# A nanobody against acyl carrier protein

A surface that sets hydrophobic side chains beside carboxylates poses a double problem: a partner must cover the nonpolar patches without leaving charges stripped of water and unpaired. The site considered here, on acyl carrier protein from Pseudomonadota, spreads such a mixture across helices and loops.

Target sequence: METLNSVKAILGTTLHLGDRIESLTPDSQLLGAIPELDSMAVVSLITSLEEHYGFAIDDDEISADTFATLGSLVDFVDRKLAS

Starting nanobody: DVQLVESGGGLVQPGGSLRLSCAASGFTFSSYTMGWFRQAPGKEREFIGAISGSGGSTYYAISERGRFTISRDNSKNTLYLQMNSLRPEDTAVYYCAAENFDDDRVSLSFLYDYWGQGTLVTVSS

Here is the predicted structure of the unmutated complex.
Amino acid sequence: METLNSVKAILGTTLHLGDRIESLTPDSQLLGAIPELDSMAVVSLITSLEEHYGFAIDDDEISADTFATLGSLVDFVDRKLAS
Amino acid sequence: DVQLVESGGGLVQPGGSLRLSCAASGFTFSSYTMGWFRQAPGKEREFIGAISGSGGSTYYAISERGRFTISRDNSKNTLYLQMNSLRPEDTAVYYCAAENFDDDRVSLSFLYDYWGQGTLVTVSS
Repeated sequence: METLNSVKAILGTTLHLGDRIESLTPDSQLLGAIPELDSMAVVSLITSLEEHYGFAIDDDEISADTFATLGSLVDFVDRKLAS
Repeated sequence: DVQLVESGGGLVQPGGSLRLSCAASGFTFSSYTMGWFRQAPGKEREFIGAISGSGGSTYYAISERGRFTISRDNSKNTLYLQMNSLRPEDTAVYYCAAENFDDDRVSLSFLYDYWGQGTLVTVSS
């Protein structure tokens, strides 16, 4: 739950979603569904996650599935923190 | 209408060389990072390398230890892949792709907006 809230905050800041971030749930679709989440935004989001959590994300650890939903993104972050 | 069309694939013997071309149209070619990817039967698509819009920066997958060279000719809207010392494991469909901004995450295939249909390279005796 702490990971969910932190990832939501980072996502909302990166995409400048304002109040819209509050309606997102783990089932909410991201990549392909939120127009603000373009290629540049994905790169910015990756950087923001690395800076916030202090881990490195290698390109071979991620795919479009990682960014499919808020839940898949949170699950990825949880896996990084557990390793 | 964006189009990317690969050409130059074919059958080549091990140790041989092949030059692939990717003809681009429908966008400002010099503004796009261009990438080469390949997909062998039954395998995930694999990054080979990329080149910035100006041609000033080139990126190669670590596994491509100097055998492949990426170049572009912005006056001809064409991307190239020179492949040397080819091996049977290089057998794959080769794709060019375009990303509309420069970044250092060039190996992430899902960030590329436009893709060609691919050209088959077969390395076999």

Residues are numbered sequentially along each chain, not by an antibody convention. All structures and outcomes are computed, and none has been confirmed by experiment.

The starting nanobody engages through CDR3. Its F101, D103 and L111 lie along the target's helical stretch from S39 to V43. Its R105, S107 and L108 gather around target D59, while its F110 rests among target L31, V42, S63, A64 and F67. Each trial mutates the working design, the best variant so far, and is judged against it.

## Trial 1: R105D

If the binder is given R105D, it is predicted to bind far worse. Arginine forms salt bridges with target E50 and D59, hydrogen-bonds to the I57 backbone and leans on V43. Aspartate yields no reliable pose, plausibly because it brings negative charge to an acidic patch.

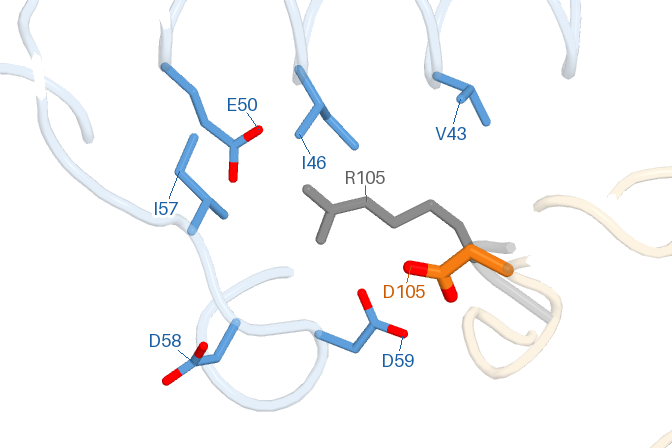
R105D overlaid on the earlier pose, with the old side chain gray, the new one orange and target residues, including E50, I57 and D59, blue. Here and below, any dashes link polar atoms that lie close in one sampled model; some don't hold up in repeat predictions, and the text doesn't count them.

## Trial 2: L108R

Predicted binding under L108R is severely impaired. Leucine lies against target D59 and I62, whereas the arginine variant cannot be placed with confidence. A nearby carboxylate apparently does not compensate for losing nonpolar packing.

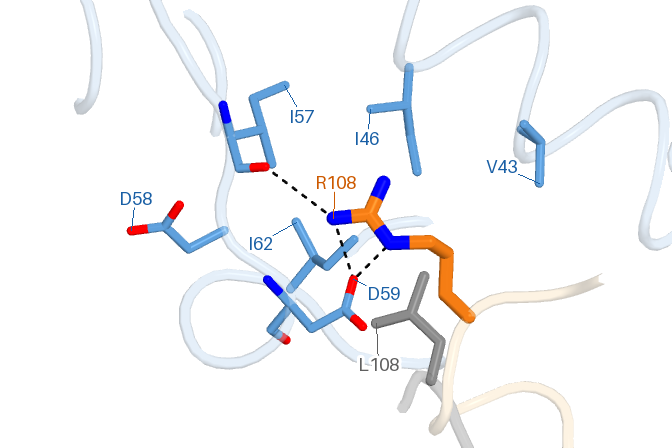
L108R with target I46, D59 and I62.

## Trial 3: R105I

R105I, compared with the working design, produces looser predicted binding, and its pose is uncertain. Isoleucine could in principle meet target V43, but it cannot reproduce arginine's salt bridges to E50 and D59.

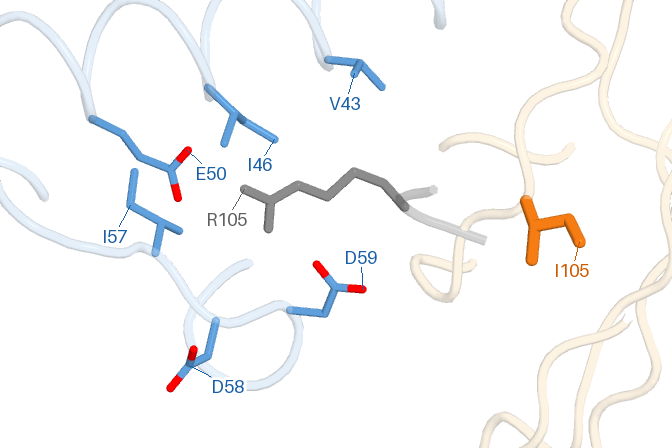
R105I overlaid on the earlier pose, with target V43, E50 and D59.

## Trial 4: F110M

Computed binding strength for F110M is far lower than for the working design. The ring spans target L31, V42, S63, A64 and F67, and no dependable pose emerges without it. Flexible methionine probably substitutes poorly for a broad, rigid face.

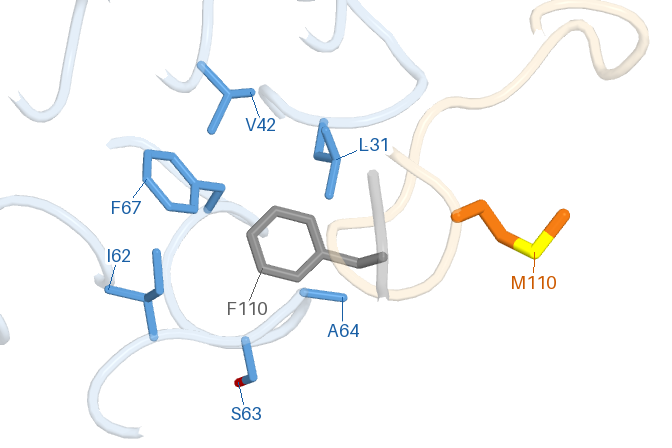
F110M with target L31, V42, A64 and F67.

## Trial 5: R105E

After R105E, the binder is expected to bind much more loosely, with no settled pose. Glutamate reaches farther than aspartate but presumably meets the same repulsion from target E50 and D59. The starting nanobody remains the working design.

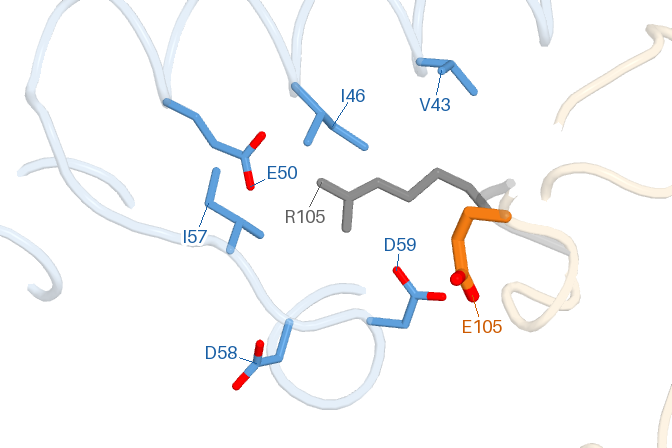
R105E overlaid on the earlier pose, with target E50, I57 and D59.

## Trial 6: F101L

With F101L, predicted binding goes up. Phenylalanine touches target M40 and V43, while leucine touches S39 and M40. Elsewhere, binder R105 exchanges target V43 for I46, and binder F110 loses target L31. A smaller aliphatic group may sit more comfortably against this helix. F101L is carried forward.

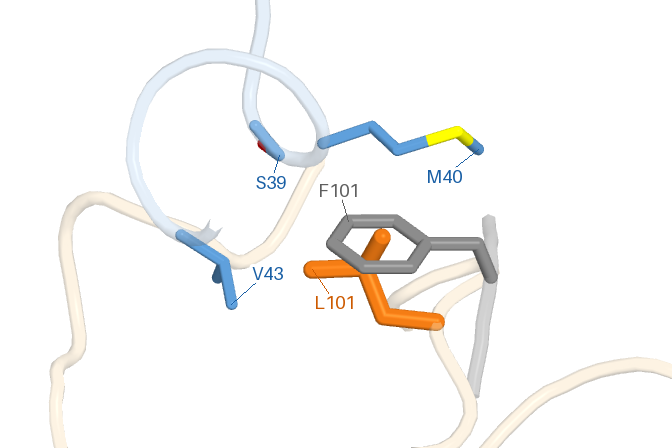
F101L with target S39, M40 and V43.

## Trial 7: L111F

Given L111F, the binder is predicted to bind far worse. In the working design, leucine nestles against target S39 and V42, and its backbone hydrogen-bonds to S39. The variant has no trustworthy pose, suggesting that a ring is too bulky here.

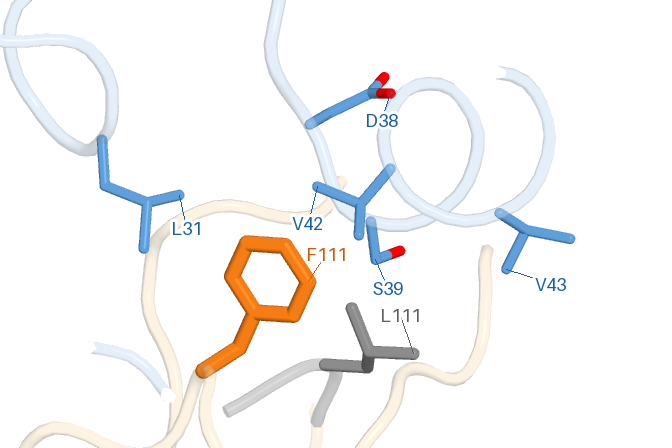
L111F with target S39, V42 and V43.

## Trial 8: L108R

Modelled binding under L108R, now alongside L101, is greatly impaired. Leucine's contacts with target D59 and I62 give way to an uncertain pose, so the change at binder position 101 does not seem to help accommodate arginine.

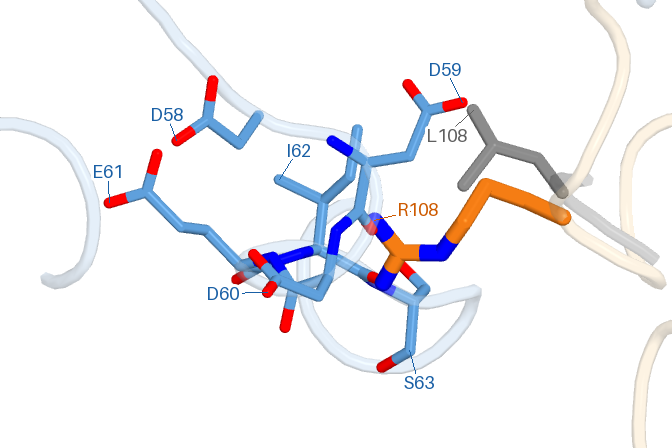
L108R overlaid on the earlier pose, with target D59, E61 and I62.

## Trial 9: L108H

L108H, set against the working design, produces much looser predicted binding and no secure placement. Histidine is shorter than arginine, but its flat, polar ring probably matches target I62 less well than leucine does.

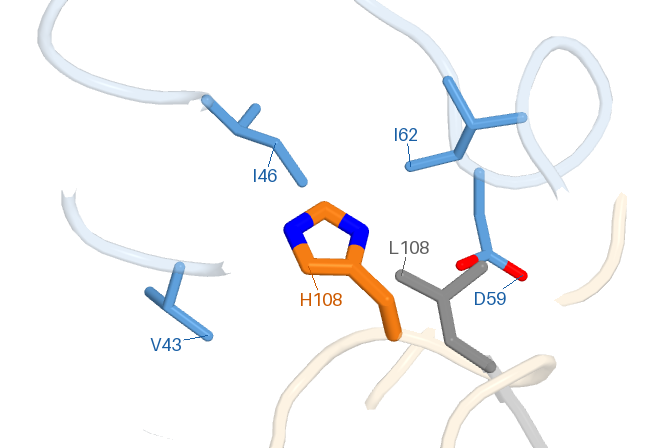
L108H with target I46, D59 and I62.

## Trial 10: R105L

Binding strength for R105L is computed to be far lower. Arginine here touches target I46 while keeping its polar links to E50, D59 and I57. Leucine's side chain can form none of those links, which may explain the lack of a convincing pose.

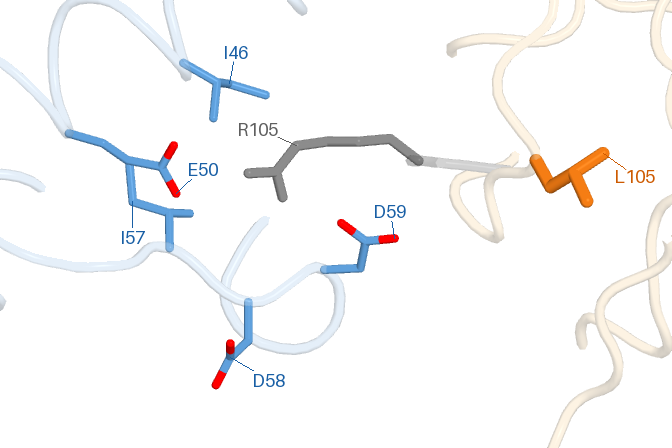
R105L overlaid on the earlier pose, with target I46, E50 and D59.

## Trial 11: D103G

After D103G, the binder is expected to bind tighter. Aspartate rests on target V43, whereas glycine makes no lasting contact. Binder F110 regains target L31, and binder R105 loses target I46. Removing a carboxylate from a nonpolar surface may help, as may glycine's backbone freedom. D103G joins F101L in the working design.

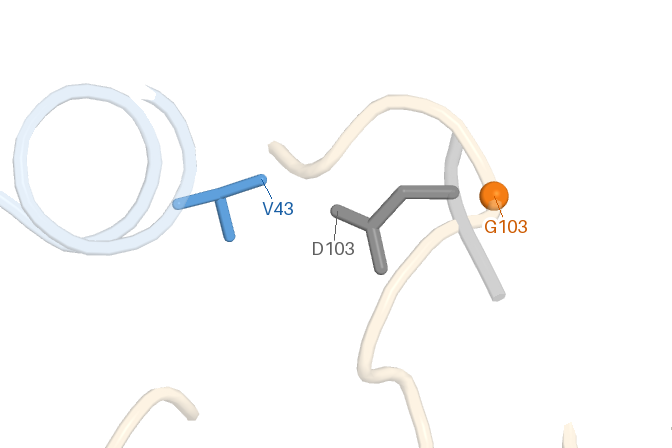
D103G with target V43.

## Trial 12: L108N

With L108N, predicted binding drops sharply, and the pose is unresolved. Asparagine is close to leucine in size, so its polarity is the likelier obstacle to packing against target D59 and I62.

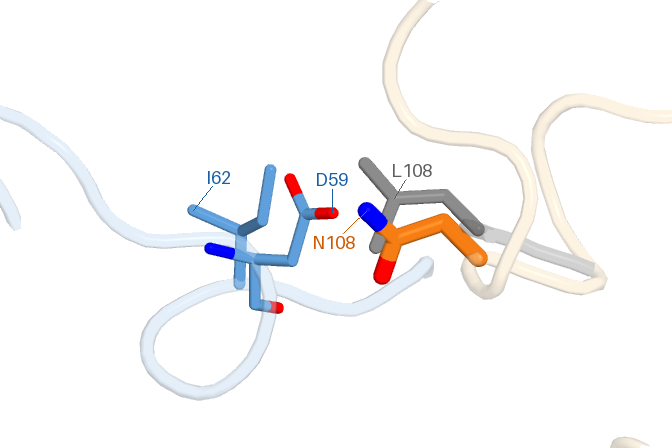
L108N with target D59 and I62.

## Trial 13: E99A

If the binder is given E99A, it is predicted to bind far better. Neither residue touches the target consistently, and although binder D102 gains contact with target M40, the contacts do not explain so large an effect. Reduced repulsion from an acidic target or a change in loop shape could contribute. E99A is kept.

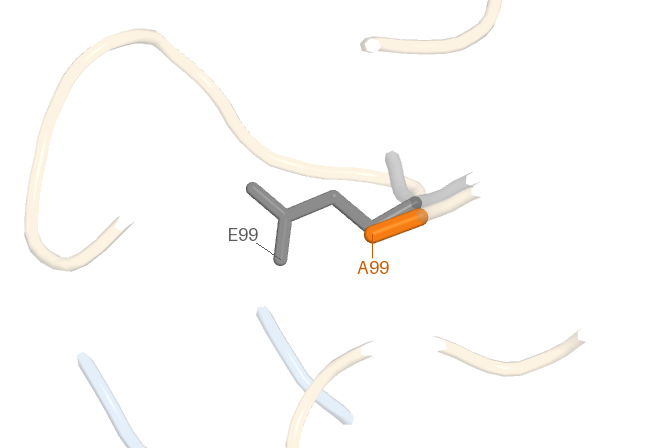
E99A, with no target residue near enough to draw.

## Trial 14: L108R

Predicted binding under L108R is again severely impaired, now with A99 and G103 present. No credible pose replaces leucine's fit against target D59 and I62, which suggests a local mismatch that persists in a less acidic loop.

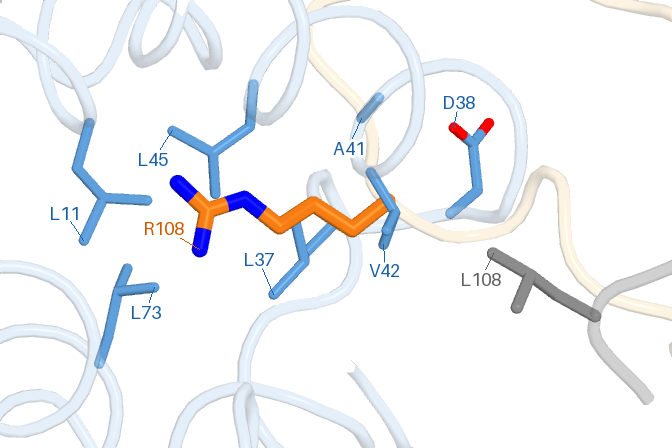
L108R overlaid on the earlier pose, with target L37, D38, V42 and L45.

## Trial 15: R105Y

R105Y, compared with the working design, produces much looser modelled binding. Tyrosine keeps the hydrogen bond to the target's I57 backbone and lies against V43, I46, D59 and I62, but the salt bridges vanish. Target M40 meets binder N100 instead of D102, binder D104 leaves target V43, and binder L111 loses its hydrogen bond to target S39. Broader packing appears not to replace charge pairing.

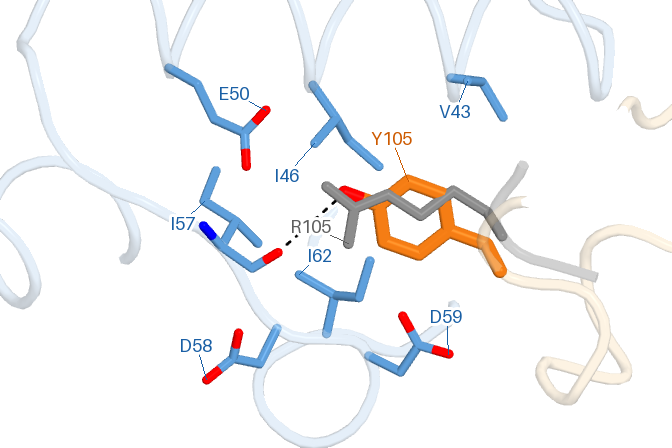
R105Y with target I46, E50, I57, D59 and I62.

## Trial 16: L101K

Predicted binding strength for L101K is far below that of the working design. Leucine now touches only target S39, and lysine adds M40. However, binder D102 loses target M40, and the binder's L111 backbone loses its bond to target S39. A long, charged side chain may unsettle its neighbors here.

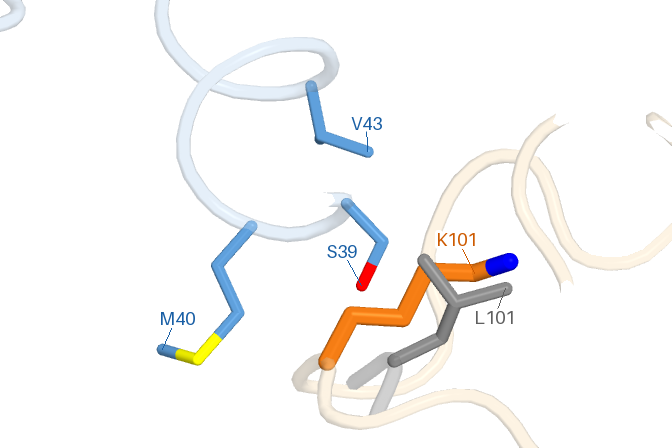
L101K with target S39, M40 and V43.

## Trial 17: L108Q

After L108Q, the binder is expected to bind much more loosely. Glutamine retains contact with target D59 and I62 and even adds a hydrogen bond to the D59 backbone. These contacts do not account for the loss, though the cost of taking an amide out of water might.

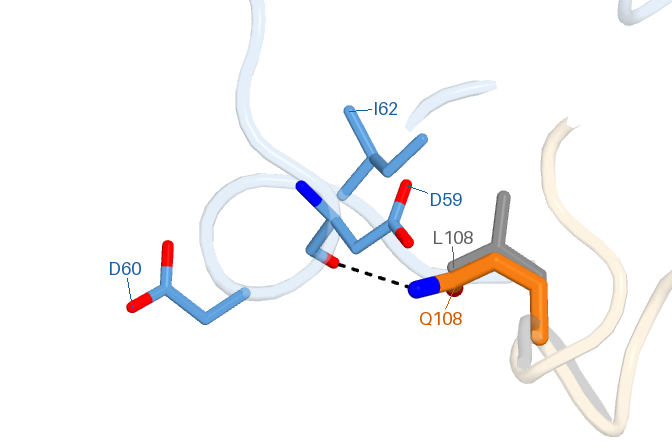
L108Q with target D59, D60 and I62.

## Trial 18: L101Y

With L101Y, computed binding falls steeply. Tyrosine extends beyond target S39 to M40 and V43, while binder D102 and D104 lose their respective contacts with those same residues. As with phenylalanine, a ring may fit the loop less well than leucine.

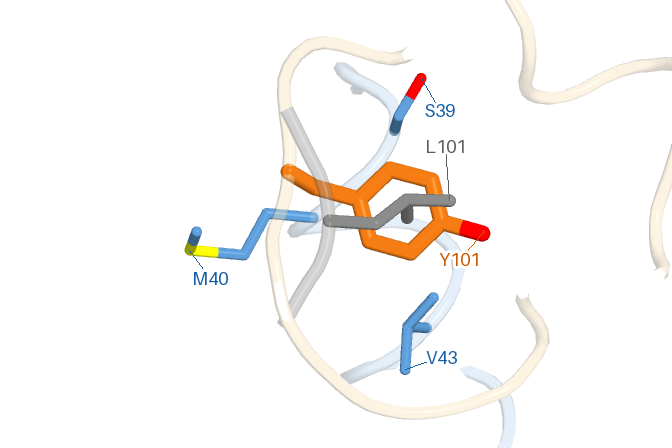
L101Y with target S39, M40 and V43.

## Trial 19: D104Y

Given D104Y, the binder is predicted to bind worse. Both side chains meet target V43, and binder D113 gains a hydrogen bond to target S39, so the contacts leave the decline unexplained. The working design keeps D104.

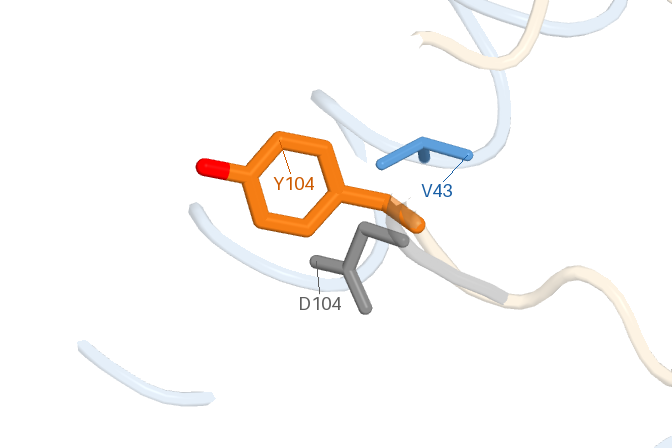
D104Y with target V43.

## The resulting design

The best design combines E99A, F101L and D103G. It has a confidently modelled interface and is predicted to bind far better than the start.

Final sequence: DVQLVESGGGLVQPGGSLRLSCAASGFTFSSYTMGWFRQAPGKEREFIGAISGSGGSTYYAISERGRFTISRDNSKNTLYLQMNSLRPEDTAVYYCAAANLDGDRVSLSFLYDYWGQGTLVTVSS

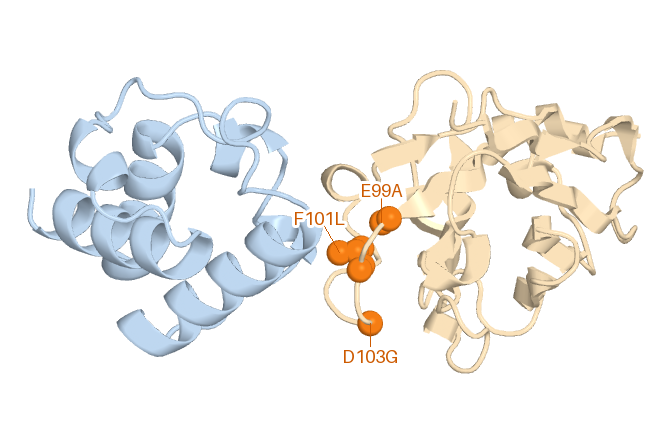
The final complex, with the target pale blue, the binder pale orange and the side chains that differ from the start as orange spheres.

## What this target asks of a binder

The predictions favor arginine at binder position 105, pairing with target E50 and D59 and bonding to the I57 backbone. Acidic, aliphatic and aromatic replacements all fare worse. Nearby, binder S107 hydrogen-bonds to target D59, though its importance is untested.

Around this polar anchor, the predictions favor hydrophobic groups of particular shapes. Binder position 108 prefers leucine against target I62 over every polar or charged alternative tried. Position 110 prefers phenylalanine to methionine beside target L31 and F67. Along the target's S39 helix, binder positions 101 and 111 prefer leucine, with aromatic rings best avoided at both and lysine at 101.

The predictions also favor small, neutral residues over acids at binder positions 99 and 103, although replacing the acid at 104 with tyrosine is unfavorable. Added contacts alone are a poor guide, especially when they come at the expense of a salt bridge or a neighbor's packing.